User: An arginine sits among aromatic residues at this site on the target, nuclear receptor 2C2-associated protein, and the binder is a nanobody.

Target: MSLIELHEPIIKVSSTYQRDVKNFGKQFMTDNDDETCWNSDQGSPQSILINFEENEVCPKTLICMFQGGFAGKECEIKGFINDTWETITEFYPEDSNNLQSFPLNMTEVCSKFKIIFKSSTDFYGRIIIYKLDLQE

Starting nanobody: QVQLVESGGGLVQAGGSLRLSCTASGRTDGIAQYAWFRQAPGKEREFLATVPVLHGGTYYMDSVKGRFTISRDKGKNTVYLQMDSLKPEDTAVYYCTALVSGVTSELYWGQGTQVTVSS

How do they meet?

Expert: The binder's CDR2 reaches that arginine, Arg126, its CDR3 runs past the target's Asp95, and its framework covers the target's Phe123 and Tyr124. Numbering is sequential along each chain, not by an antibody scheme. All structures and outcomes here are computed, not measured. Each step is compared with the parent, the best design so far.

User: What's the effect of L54F with L99R on binding?

Expert: Negative, and strongly so in the prediction. The binder's Leu54 in CDR2 grazes the target's Gln67 and Asn97, while its Leu99 in CDR3 rests on the target's Gly69. The variant has no reliable pose. Either bulkier replacement could be responsible.

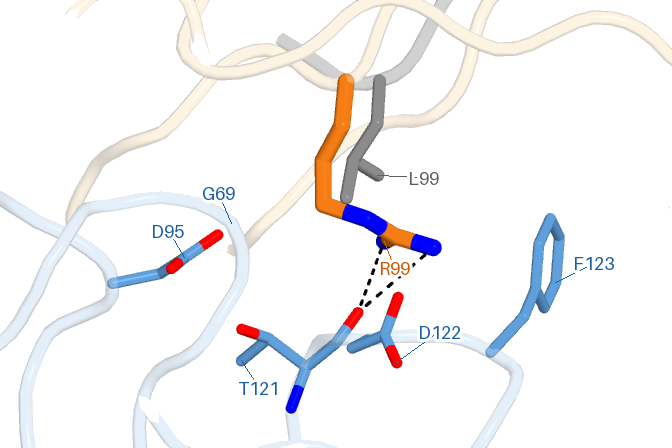
L99R near the target's Gly69 and Phe123, with the old side chain gray, the new one orange and target residues blue. In every panel, a dashed line is a polar contact in that particular model; the text goes by what most predictions agree on, which may be fewer bonds.

User: Suppose T58R were introduced. What would happen to binding?

Expert: It is predicted to weaken. Threonine and arginine at this CDR2 position both hydrogen-bond to the target's Tyr17 through the backbone, so the long, charged side chain finds no new partner.

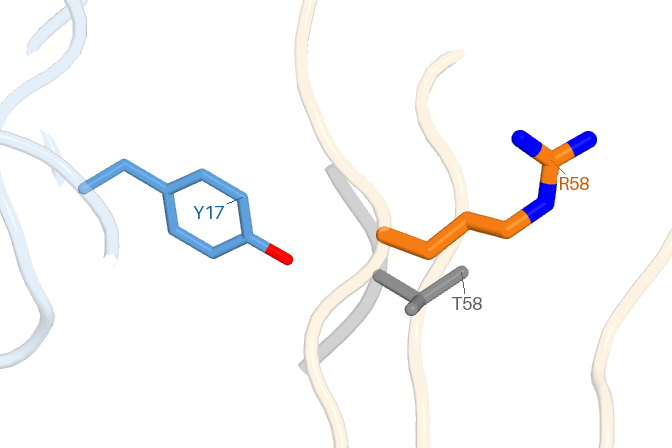
T58R beside the target's Tyr17.

User: Explain how H55Y changes binding.

Expert: It erodes predicted binding. The binder's His55 lies against the target's Phe24 and Cys37, with a backbone hydrogen bond to Gln67. Tyrosine keeps all this and adds a bond to the backbone of the target's Asn23, so the contacts don't explain the decline.

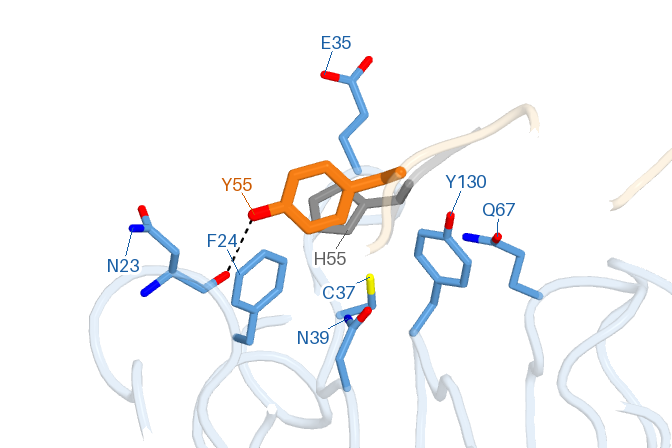
H55Y among the target's Asn23, Phe24, Cys37 and Gln67.

User: Should I expect S105L to boost binding?

Expert: No, expect a steep decline. The binder's Ser105 in CDR3 sits against the target's Asp95, and with leucine no dependable pose emerges. A larger, greasy group probably suits that carboxylate poorly.

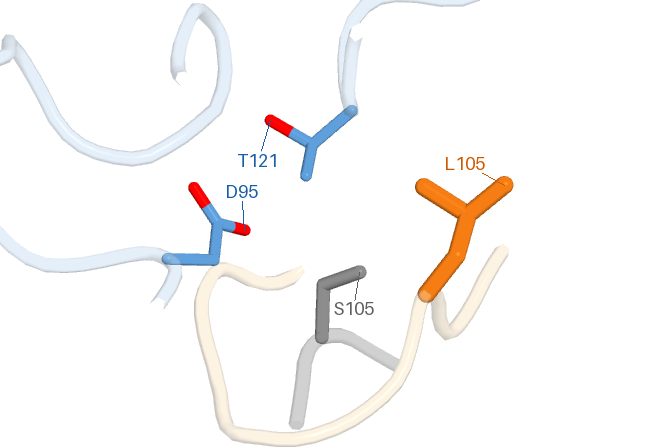
S105L near the target's Asp95 and Thr121.

User: Would T97M tighten or loosen the grip on the target?

Expert: Loosen it, by prediction. The binder's Thr97, at the base of CDR3, brushes the target's Phe123, whereas methionine makes no lasting contact. Its extra length buys no packing.

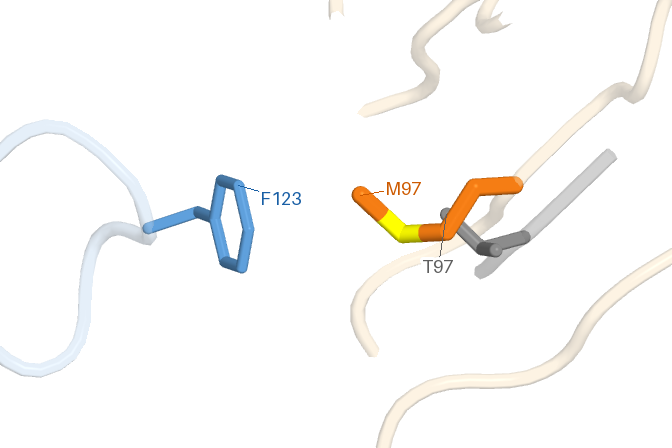
T97M near the target's Phe123.

User: How would you describe the impact of L54M with T58W?

Expert: Negative, the prediction says. The parent touches the target's Gln67 and Asn97 lightly through Leu54 and bonds to Tyr17 through Thr58. The variant's placement is uncertain, and neither change can be singled out.

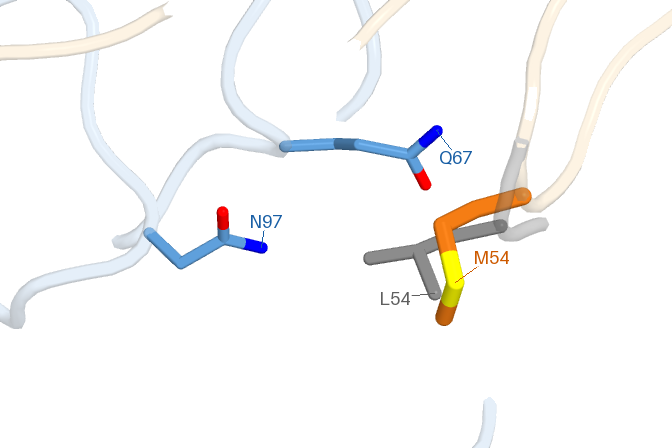
L54M near the target's Gln67 and Asn97.

User: What's the effect of T58P?

Expert: Positive, as modelled, so it becomes the parent. Proline keeps the backbone bond to the target's Tyr17, and its ring may hold CDR2 in a suitable shape. The binder's Ser105 gains a hydrogen bond to the target's Asp95, but that also appears with T58R and T97M, so it can hardly explain the gain alone.

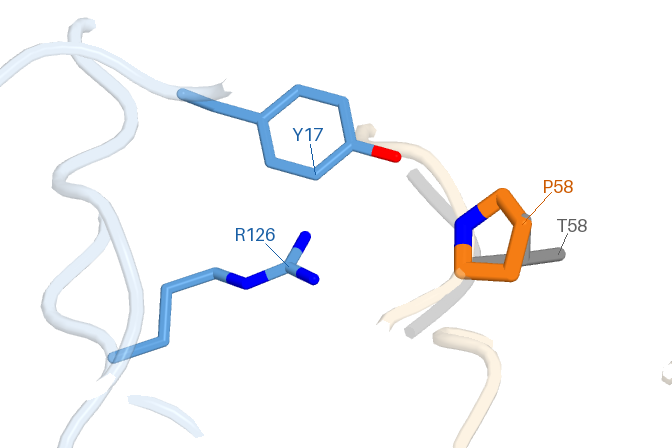
T58P beside the target's Tyr17 and Arg126.

User: Suppose G56D were introduced. What would happen?

Expert: Binding is expected to weaken sharply. The binder's Gly56 in CDR2 skims the target's Phe24, Asn39 and Arg126. Aspartate might seem a partner for that arginine, yet it leaves no trustworthy pose.

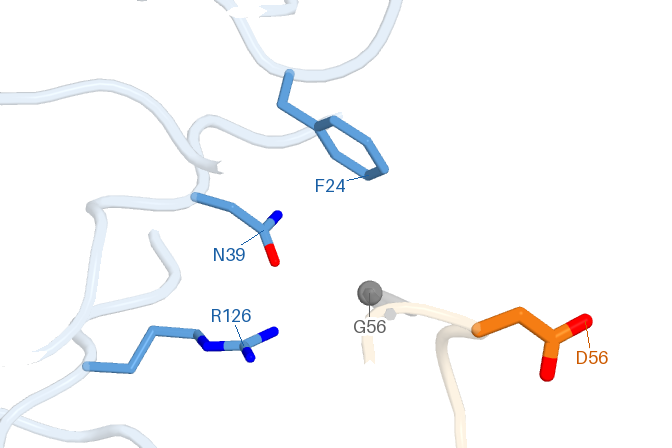
G56D laid onto the earlier design's pose, near the target's Phe24, Asn39 and Arg126.

User: Briefly, how does G56A change binding?

Expert: It erodes predicted binding severely, again without a settled pose. Since even a methyl group is costly, charge alone is unlikely to explain the aspartate result. There may be no room here, or the loop may need glycine's backbone freedom.

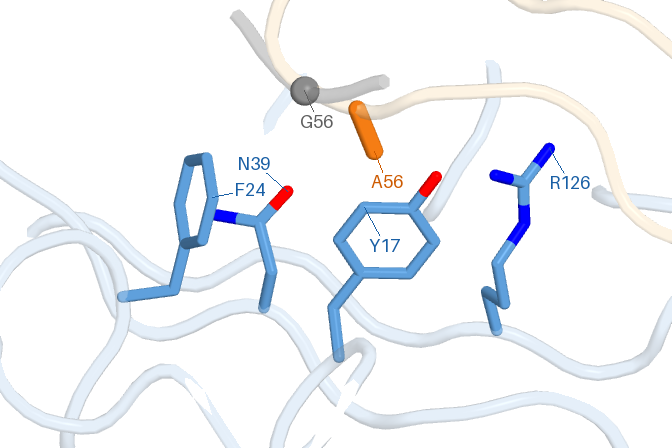
G56A near the target's Tyr17, Phe24, Asn39 and Arg126.

User: Should I expect T50E with L99T to boost binding?

Expert: Yes, a boost is predicted, and both changes join the parent. In CDR2, the binder's Thr50 only grazes the target's Gln42, whereas glutamate forms a salt bridge with Arg126, despite the like charge of the target's Asp122 nearby. The binder's Thr99 gives up leucine's contact with the target's Gly69, and its Met61 settles against the target's Tyr124. The salt bridge is a plausible cause, but neither change is tested alone.

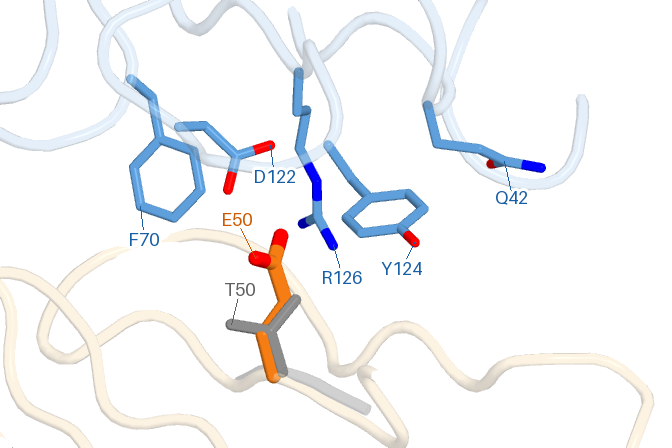
T50E among the target's Gln42, Asp122, Tyr124 and Arg126.

User: Would G57D with Y59L tighten or loosen the grip?

Expert: Loosen it greatly, in the prediction. In CDR2, Asp57 keeps glycine's backbone bond to the target's Arg126 and adds contact with Tyr17. Leu59, like the tyrosine it replaces, leans on the target's Gln42 and Tyr124, and it also reaches Arg126. These added contacts don't explain the loss, and the blame can't be divided.

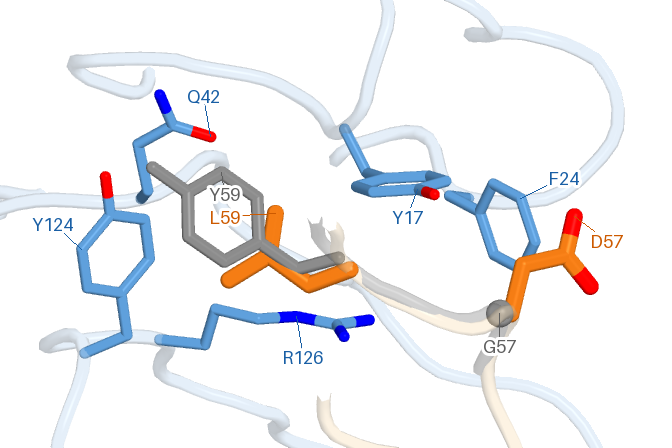
Y59L and G57D near the target's Tyr17, Gln42, Tyr124 and Arg126.

User: How would you describe the impact of Y59G?

Expert: Positive, as computed, and it is carried forward. Tyrosine's packing against the target's Gln42 and Tyr124 gives way to faint contact with Tyr124 and Arg126. Meanwhile the binder's Glu50 now packs against Tyr124, suggesting that removing the ring lets it settle closer.

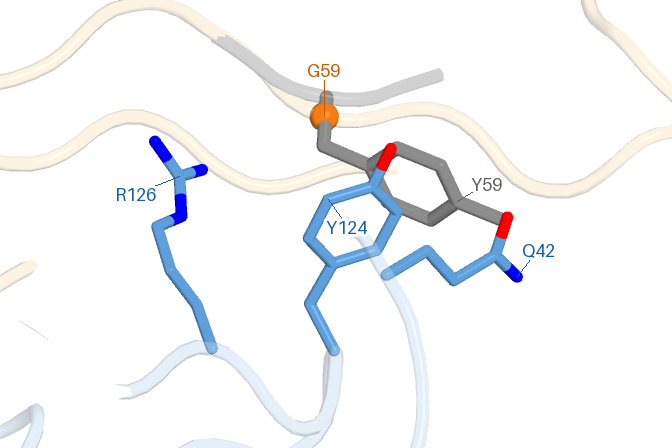
Y59G near the target's Gln42, Tyr124 and Arg126.

User: What's the effect of S101A?

Expert: Neutral, by prediction, so the parent keeps serine. This CDR3 residue touches the target's Gly68 and Asp95, while alanine retains only Gly68. The binder's His55 also trades the target's Phe24 for Glu35 and Tyr130. The serine hydroxyl seems dispensable.

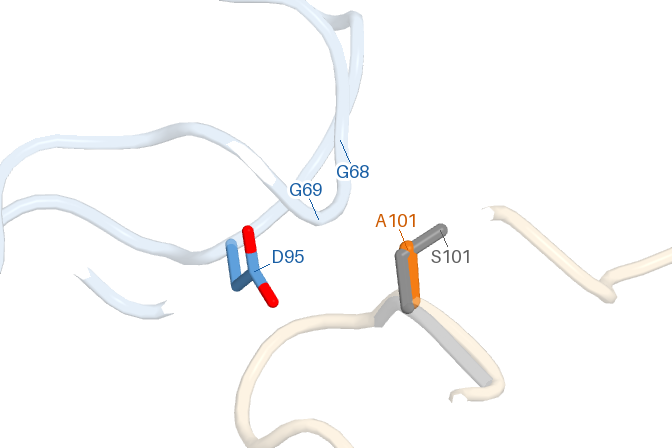
S101A beside the target's Gly68, Gly69 and Asp95.

User: Suppose G59N were introduced. What would happen?

Expert: Modelled binding would weaken a great deal. Asparagine only brushes the target's Tyr17, Gln42 and Arg126, and the binder's Glu50 loses its packing on the target's Tyr124. This fits the idea that a side chain at 59 gets in the glutamate's way.

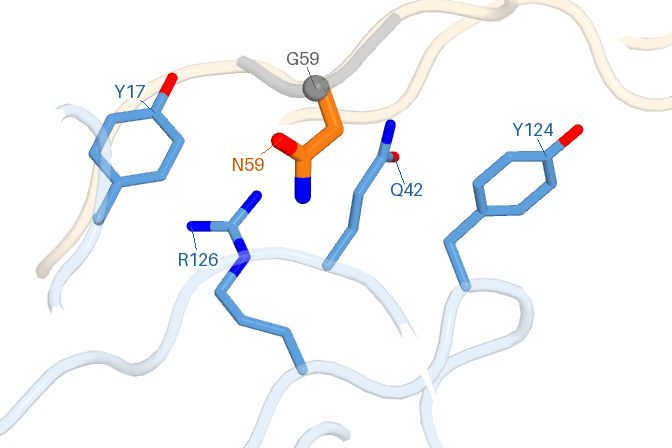
G59N near the target's Tyr17, Gln42, Tyr124 and Arg126.

User: How does T104I change binding?

Expert: It erodes predicted binding heavily, although neither residue at this CDR3 position steadily touches the target. The binder's neighboring Val103 loses the target's Glu94, Glu50 loses Tyr124, and His55 swaps Phe24 for Tyr130. The effect is presumably indirect, perhaps through loop shape.

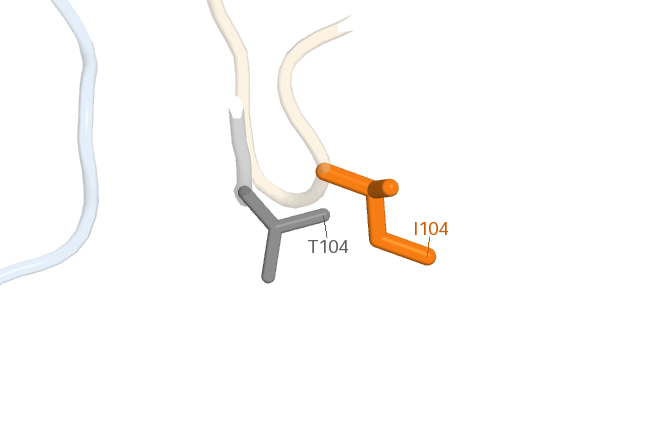
T104I, with no target residue close enough to be drawn.

User: Should I expect S101E with S105D to boost binding?

Expert: No, expect a large decline, with no convincing pose. The binder's Ser101 touches the target's Gly68 and Asp95, and its Ser105 hydrogen-bonds to Asp95. Acids placed beside that aspartate probably repel it, though their separate effects are unknown.

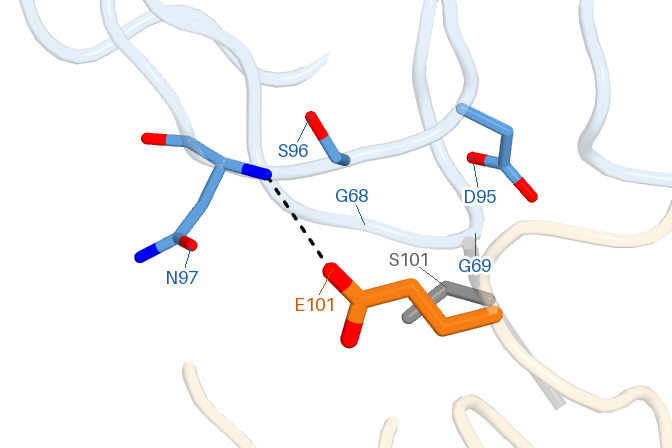
S101E near the target's Gly68, Asp95 and Asn97.

User: Which design comes out best, and what does this target want?

Expert: The best carries T50E, T58P, Y59G and L99T. It is predicted to bind far better than the start, with a confidently modelled interface.

Final nanobody: QVQLVESGGGLVQAGGSLRLSCTASGRTDGIAQYAWFRQAPGKEREFLAEVPVLHGGPGYMDSVKGRFTISRDKGKNTVYLQMDSLKPEDTAVYYCTATVSGVTSELYWGQGTQVTVSS

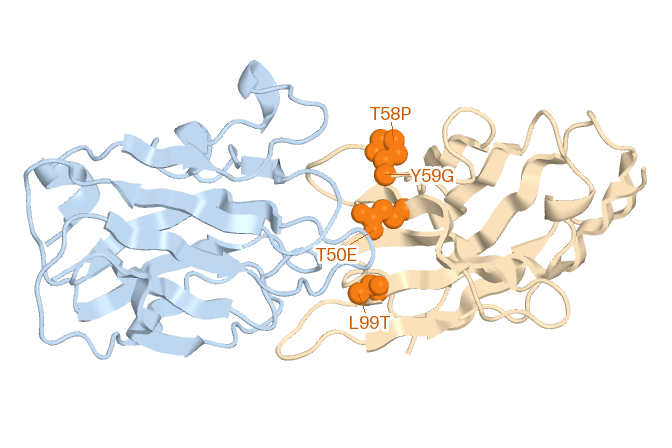
The final complex, with the target pale blue, the binder pale orange and side chains that differ from the start as orange spheres.

Around the target's Arg126, the predictions favor a compact CDR2: glycine at 56 and 59, proline at 58, and histidine over tyrosine at 55. The binder's Gly57 and Pro58 make backbone bonds to the target's Arg126 and Tyr17. Glutamate at 50 supplies a salt bridge to Arg126, though it is supported only together with Thr99.

Near the target's Asp95, they favor small, uncharged CDR3 residues: serine or alanine at 101 and serine at 105, alongside backbone bonds from Gly102 and Val103. Threonine is preferred to the replacements tried at 97 and 104.

The binder's Phe37, Phe47 and Leu107 cover the target's Phe123 and Tyr124, while its Gln33 and Pro52 meet the target's Phe70, although none of these is varied.

The predictions argue against side chains at 56 or 59, leucine or paired acids beside Asp95, and bulk added simply to make more contacts.